Side-chain substitutions in a nanobody directed at a Streptomyces HEPN domain protein

A helical surface crowded with aspartate, glutamate and lysine poses an awkward problem for a binder. Its charged groups are already well solvated, so each one that is covered needs a partner to make up for the water it loses, and a side chain placed beside an opposite charge may also land beside a like one. Such a site, on a RiboL-PSP-HEPN domain-containing protein from Streptomyces, was the target of a 116-residue nanobody (VHH). All structures and binding changes described here were predicted by computation, not observed in experiments.

Target sequence, possibly one domain of the full protein: MTDSAHSALGDELPRLVGAAAVEGARAEFALRYLLVGLLDSQYAEIVAAGVPVGTLIANCKTIASEHLGLDKQQKTKAEDFLSDIEGLMKARNRLVHSILAIDQSDVAGEQSQQITALYSTYQKPGRSETMSVDKAREVAEKLRTAADELLIWTISTLPAASQQQVHPD

Starting nanobody sequence: EVKLVESGGGLVQPGGSLRLSCAASGSGRRIFTMGWYRQTPGKQRDLVADIIRSGTTKYGDSVKGRFTISRDNTKNTVYLQMNSLKPEDTAVYYCYGETYTDVEYWGQGTQVTVSS

Backbone model:
Amino acid sequence: MTDSAHSALGDELPRLVGAAAVEGARAEFALRYLLVGLLDSQYAEIVAAGVPVGTLIANCKTIASEHLGLDKQQKTKAEDFLSDIEGLMKARNRLVHSILAIDQSDVAGEQSQQITALYSTYQKPGRSETMSVDKAREVAEKLRTAADELLIWTISTLPAASQQQVHPD
Amino acid sequence: EVKLVESGGGLVQPGGSLRLSCAASGSGRRIFTMGWYRQTPGKQRDLVADIIRSGTTKYGDSVKGRFTISRDNTKNTVYLQMNSLKPEDTAVYYCYGETYTDVEYWGQGTQVTVSS
């Protein structure tokens, strides 16, 4: 790897992490918006305030699965959104809460760029996971897309949600 | 549970064009990346083109400038416009899809043959 390519990669890592963090916040907003719509109560925003993202997802899954205002197809779609966002938030956490290194590896004569997530302070010492730089770039894009689509779906599907204030991007 | 159904393959003369399509159907898993790989007998599948849900595309070097990929998210369908076809483009073309959480789906393949 040349010095120029190495330098450009080092600059990109903070951008990747920052983008994942920003789009994670967008996903959290979309989840909270969904929970408020599902609850359909004048107290829903107070109840949803401050709820951690993992609990938001769990609550949305449980409430949607039992929701009298959703048909079977709508319940399945809500579960699909929530499962997608849940997996994406785990990937985002690896980027945001780990010590990261960028490595170049040769595999059968092909160069690839890898991000190694070191979990020494986040999980058990000595553990690491890797992902390609391309997959790391996708985390933010997937979160943004999933969050935007969930928000649109919520507004069109839940009548109470149409009463909430929506902040355009 | 997701099924990818390809169409549009066939026989075409060198310099000709074909349009492939692939529709995702089934139990509603959301597909983030769609595209095509191609394979000739005895060789590995090579990326032809893919497109993510927001529209960003990637092309294999040998097809860049000649092939155009696009998708219709409302129909869960991806299209490959293949222009200026060469005998070297002869292969089985497999539709490919990948979910937001990296679960992969593959079509059964459609034959494209470029010969006079």
């Amino acid at each position: 790897m040349t010095d120029s390519a190495h330098s450009a990669l080092g600059d990109e890592l903070p951008r990747l992490v920052g983008a994942a963090a920003v789009e994670g916040a967008r996903a959290e907003f979309a989840l909270r918006y969904l929970l408020v719509g599902l609850l359909d109560s004048q107290y829903a925003e107070i109840v949803a305030a401050g709820v951690p993202v993992g609990t938001l997802i769990a609550n949305c899954k449980t409430i949607a699965s039992e929701h009298l205002g959703l048909d079977k197809q709508q319940k399945t779609k809500a579960e699909d959104f929530l499962s997608d966002i849940e997996g994406l938030m785990k990937a985002r956490n690896r980027l945001v809460h780990s010590i990261l290194a960028i490595d170049q590896s040769d595999v059968a004569g092909e160069q690839s760029q890898q991000i190694t997530a070191l979990y020494s302070t986040y999980q058990k010492p000595g553990r690491s996971e890797t992902m390609s730089v391309d997959k790391a770039r996708e985390v933010a894009e997937k979160l943004r897309t999933a969050a935007d689509e969930l928000l649109i779906w919520t507004i069109s599907t839940l009548p109470a949600a149409s009463q909430q204030q929506v902040h355009p991007d | 549970e997701v099924k990818l159904v390809e169409s549009g393959g066939g026989l075409v003369q060198p310099g000709g064009s074909l349009r492939l399509s692939c529709a995702a159907s089934g139990s509603g898993r959301r597909i983030f990346t769609m595209g095509w790989y191609r394979q000739t007998p005895g060789k590995q599948r090579d990326l032809v083109a893919d497109i993510i849900r927001s529209g960003t595309t990637k092309y294999g070097d040998s097809v860049k400038g000649r092939f155009t990929i696009s998708r219709d998210n409302t129909k869960n369908t991806v299209y490959l416009q293949m222009n200026s076809l060469k005998p070297e483009d002869t292969a089985v073309y497999y539709c490919y899809g990948e979910t937001y959480t990296d679960v992969e789906y593959w079509g059964q393949g459609t034959q494209v043959t470029v010969s006079s």

Residues are numbered sequentially along each chain, not by an antibody scheme. In the starting model, binder R30 and F32 in CDR1, I52, R53 and S54 in CDR2, and E98, Y100 and D102 in CDR3 met two helical stretches of the target, around D84 and from K135 to E149. Each round applied one substitution to the running best, initially the starting design.

Round 1 tested F32→A in CDR1. In silico, affinity declined sharply relative to the running best. The phenylalanine ring had rested against target E141 and K142, whose methylene groups offer nonpolar surface beneath their charged tips. The alanine variant could not be placed reliably on the target, plausibly because a methyl group covers so little of that surface. F32 was retained.

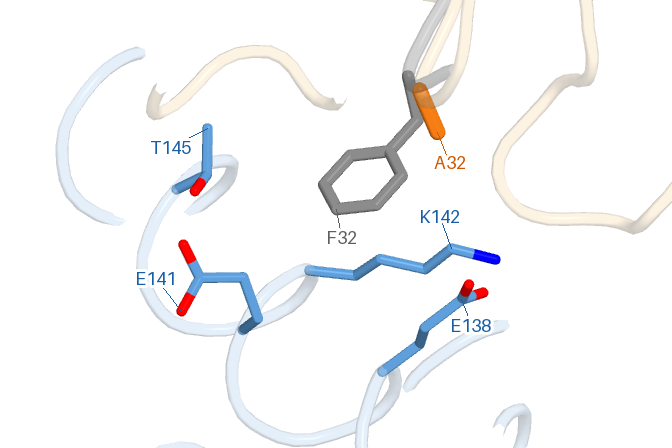
F32→A laid onto the earlier design's pose near target E138, E141, K142 and T145, with the old side chain gray, the new one orange and target residues blue. Each close-up shows one of several predicted models, with close polar atoms joined by dashes; the discussion ignores those that don't recur across predictions.

Round 2 changed the same position, F32→P, and predicted affinity sank far below the running best. No dependable binding geometry emerged. Proline is largely nonpolar, but its ring folds back onto the backbone and would not be expected to reach across target E141 and K142 as phenylalanine did. It may also have distorted the loop, and it was not kept.

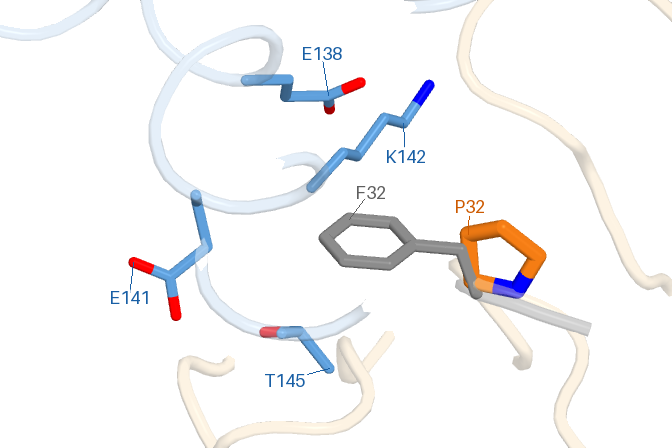
F32→P laid onto the earlier design's pose, with target E138, E141, K142 and T145.

Round 3 introduced D102→T in CDR3, and the binder's modelled hold on the target was essentially unchanged. The aspartate had lain against target K135 and formed salt bridges with K135 and K142, while sitting close to the like-charged E138. Threonine only grazed the lysines. Giving up attraction and repulsion together may have amounted to an even trade, and D102 stayed.

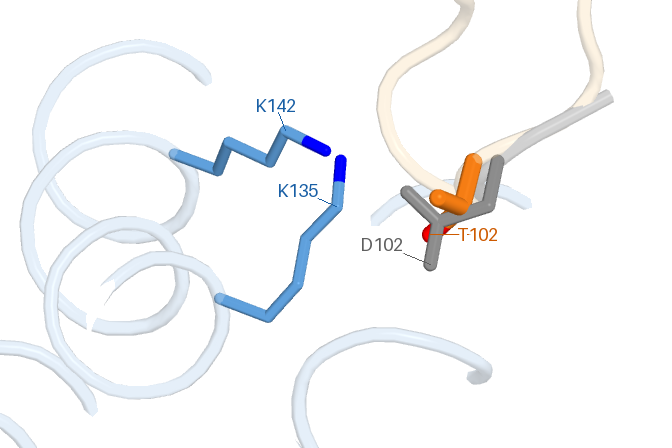
D102→T with target K135 and K142.

Round 4 tested S27→A in CDR1. The variant's computed affinity was on par with the running best. Neither serine nor alanine engaged the target consistently, so removing the hydroxyl had no evident interaction to disturb. The running best kept S27.

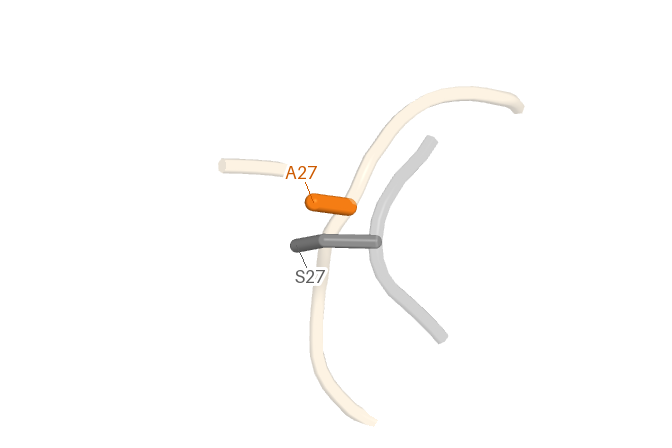
S27→A, with no target residue near enough to be drawn.

In round 5, Y100→H in CDR3 brought predicted affinity below the running best. The tyrosine had bridged both helical stretches, touching target D84, L88, K142, T145 and A146, with hydrogen bonds to E149 and, through backbone, to K142. Histidine still lay against D84, L88 and K142 and formed a hydrogen bond to T145, but it lost the packing with T145 and A146 and the earlier hydrogen bonds. The smaller, more polar ring seemed to fill this partly nonpolar patch less well, and it was dropped.

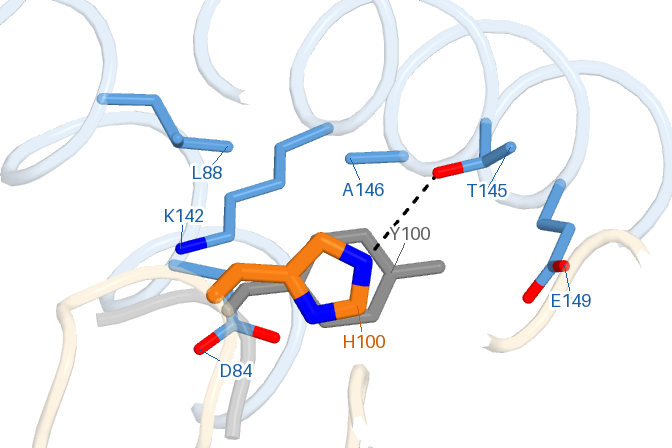
Y100→H with target D84, L88, K142, T145, A146 and E149.

Round 6 returned to CDR1 with F32→D, and the predicted hold loosened greatly. The model did not settle on a trustworthy complex. Aspartate removed the ring that had covered target E141 and K142 and would have put a negative charge near E141. Since uncharged alanine and proline had also fared very poorly, loss of the ring was the simplest common explanation. F32 remained.

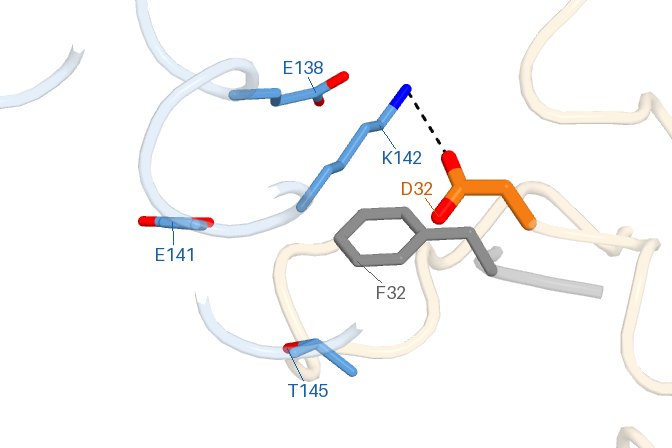
F32→D with target E138, E141, K142 and T145.

Round 7 tested R29→V, also in CDR1. In silico, affinity declined relative to the running best. Neither the arginine nor the valine had a persistent partner on the target, so direct contacts did not explain the result. A longer-range attraction to the acidic surface, or an effect on loop shape, may have been involved. The arginine was kept.

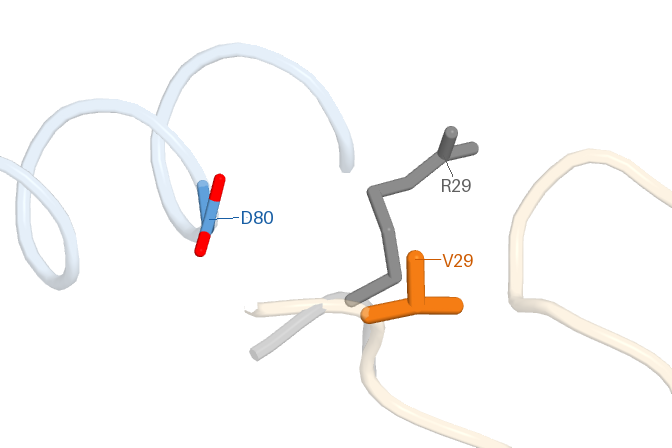
R29→V with target D80.

Round 8 made the CDR3 substitution T99→Q, whose predicted affinity fell far below the running best. The threonine had only brushed target K142, yet the glutamine variant had no reliable bound arrangement. So slight a contact hardly accounted for the loss. One possibility was that the short, branched threonine helped shape the loop presenting binder Y100. The substitution was discarded.

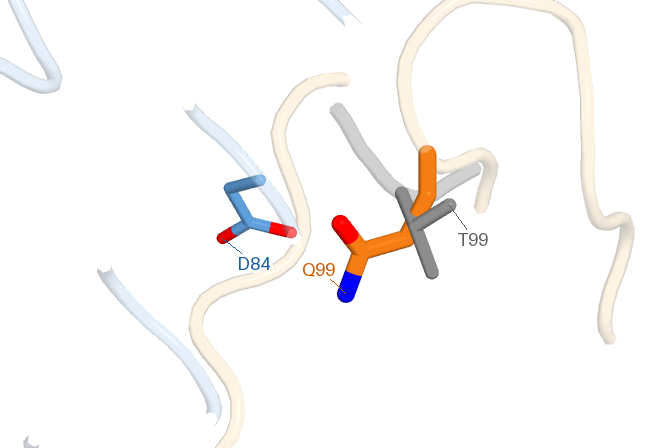
T99→Q laid onto the earlier design's pose, with target D84.

With Y100→L in round 9, the computed hold on the target became much looser. The tyrosine's broad contact, running from target D84 and L88 to K142, T145 and A146, gave way to a complex too uncertain to interpret. Leucine is hydrophobic but shorter and without a flat face, which suggested that nonpolar character alone was not enough here. It was not carried forward.

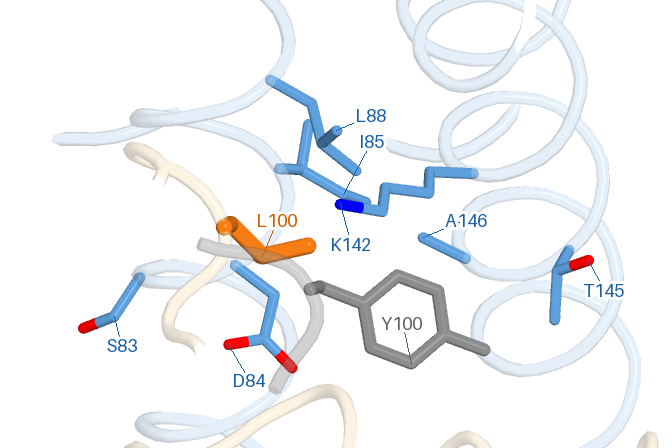
Y100→L with target residues including D84, L88, K142, T145 and A146.

Round 10 tested R30→A in CDR1. Modelled affinity was on par with the running best. The arginine had leaned against target F81 and formed salt bridges with D84 and E149, and alanine kept none of these. In the variant, however, the neighbouring binder R29 paired with D84. This compensation may explain why an apparently well-connected residue could be removed at no evident cost. R30 stayed in the running best.

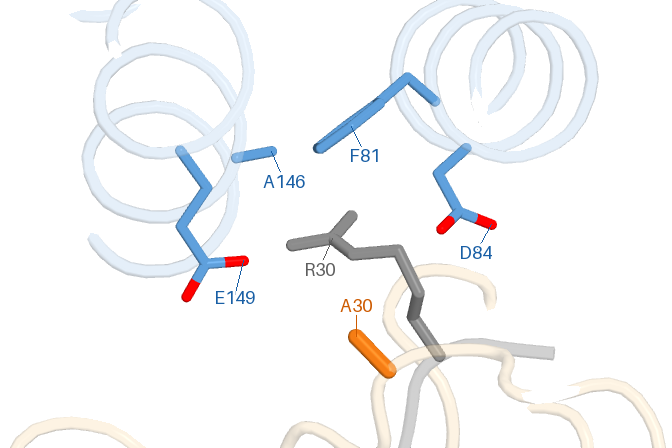
R30→A with target F81, D84, A146 and E149.

In round 11, G28→I in CDR1 left predicted affinity about level with the running best. Glycine had made marginal contact with target D80, whereas isoleucine found no lasting partner, and elsewhere binder R53 lost its packing against target E149. The loop apparently tolerated the extra bulk without putting it to use, and G28 was retained.

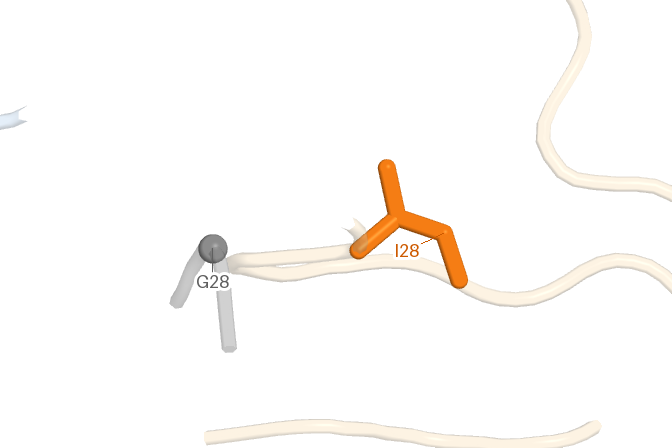
G28→I, with the old binder laid onto the new pose and no target residue near enough to be drawn.

With Y100→F in round 12, the binder's predicted hold tightened. Phenylalanine preserved the ring's contacts with target D84, L88, K142, T145 and A146. The hydrogen bond to E149 disappeared with the hydroxyl, and this model also lacked the backbone hydrogen bond to K142 and the packing of binder R53 against E149. The hydroxyl may have cost more to desolvate than its bond returned. Together with the histidine and leucine results, this pointed to a large, nonpolar aromatic ring as the useful feature. The F100 variant became the running best.

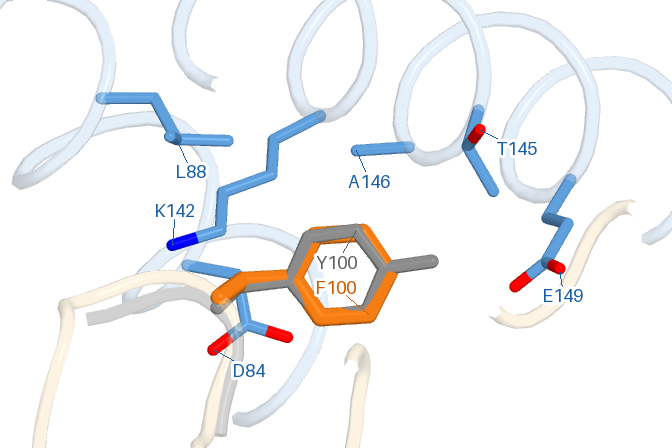
Y100→F with target D84, L88, K142, T145, A146 and E149.

Round 13 added I52→T in CDR2 to that design. In silico, affinity improved over the running best. Isoleucine had simply rested against target E141, while threonine kept the contact and added a hydrogen bond, a reasonable way to satisfy a partly covered carboxylate. The binder's arginines also rearranged: R29 gained a salt bridge with target E149, R30 left F81 and E149 and paired with D80, and R53 regained its packing against E149. The gain therefore could not be assigned to the new hydrogen bond alone. This variant, carrying T52 and F100, became the running best.

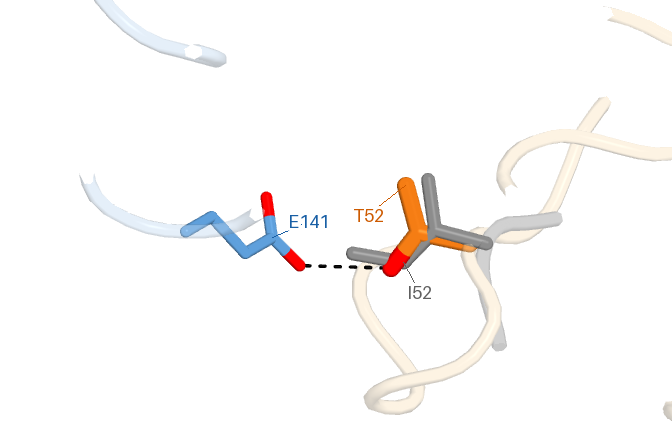
I52→T with target E141.

Round 14 tested T101→Y in CDR3, and predicted affinity sank far below the running best. The threonine had lightly touched target D84 and G87, and the tyrosine variant yielded no credible placement. A glycine lets a partner approach the helix backbone closely, so there may have been too little room for a bulky ring. T101 was kept.

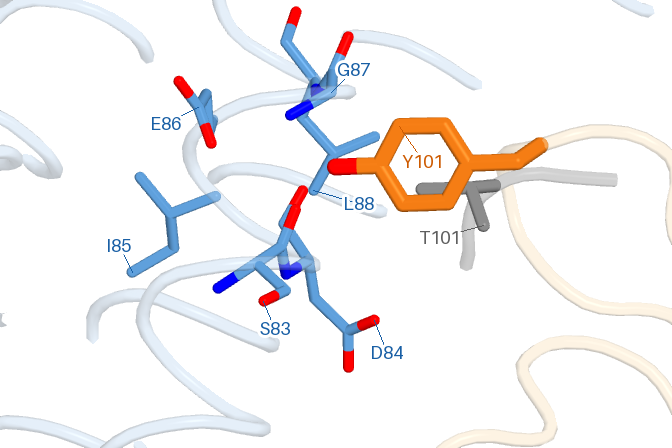
T101→Y laid onto the earlier design's pose, with the target stretch from S83 to L88.

With F100→N in round 15, the modelled hold loosened greatly. In the running best, phenylalanine touched target D84, L88, K142, T145 and A146, and the backbone hydrogen bond to K142 was present again. Asparagine kept that bond, stayed against D84 and L88, and added a hydrogen bond to D84, but lost the packing with K142, T145 and A146. As with histidine, a new polar contact apparently could not make up for incomplete coverage of the patch. F100 was retained.

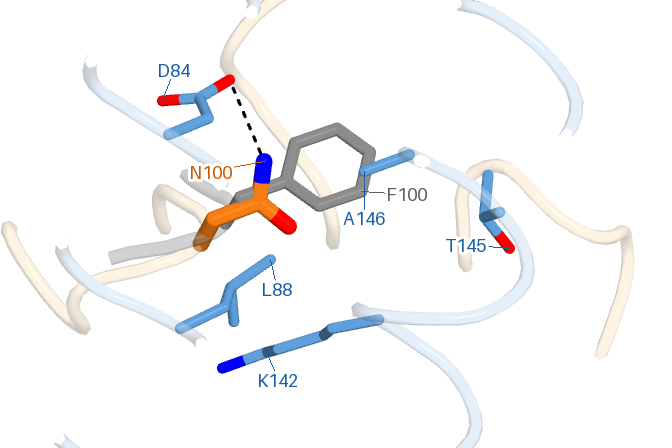
F100→N with target D84, L88, K142, T145 and A146.

The best design overall was that of round 13, which combined Y100→F and I52→T. Its predicted binding was far better than that of the starting design, and its interface was modelled with confidence.

Final nanobody sequence: EVKLVESGGGLVQPGGSLRLSCAASGSGRRIFTMGWYRQTPGKQRDLVADITRSGTTKYGDSVKGRFTISRDNTKNTVYLQMNSLKPEDTAVYYCYGETFTDVEYWGQGTQVTVSS

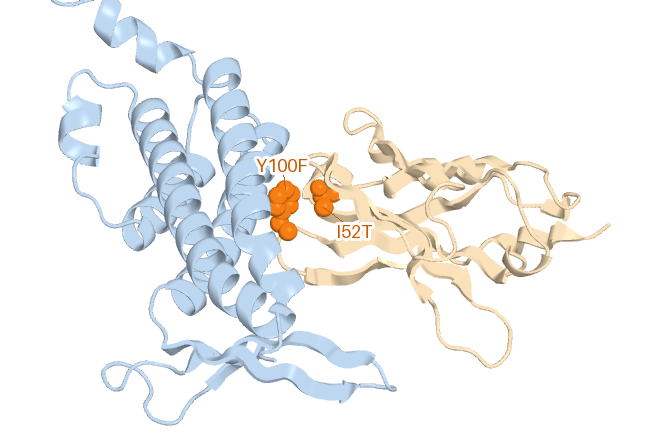
The whole final complex, with the target pale blue, the binder pale orange and the side chains that differ from the start shown as orange spheres.

For this target, the predictions favored aromatic anchors surrounded by polar contacts. Binder position 100 did best with phenylalanine, spanning target D84, L88, K142, T145 and A146, and position 32 with phenylalanine lying across E141, K142 and T145. At position 52, a small hydrogen-bond donor was preferred to isoleucine, joining binder S54 and T56 around target E141. Binder R29, R30 and R53 faced the acidic D80, D84 and E149, while binder E98 paired with K135 and D102 with K135 and K142. Of these charges, R30 and D102 could each be replaced with little predicted change, R29 was better kept, and R53 and E98 were not varied. The substitutions tried at positions 27 and 28 made little difference. The predictions argued against smaller or more polar replacements for either ring, and against enlarging the threonines at 99 and 101, even though these made only slight contact with the target.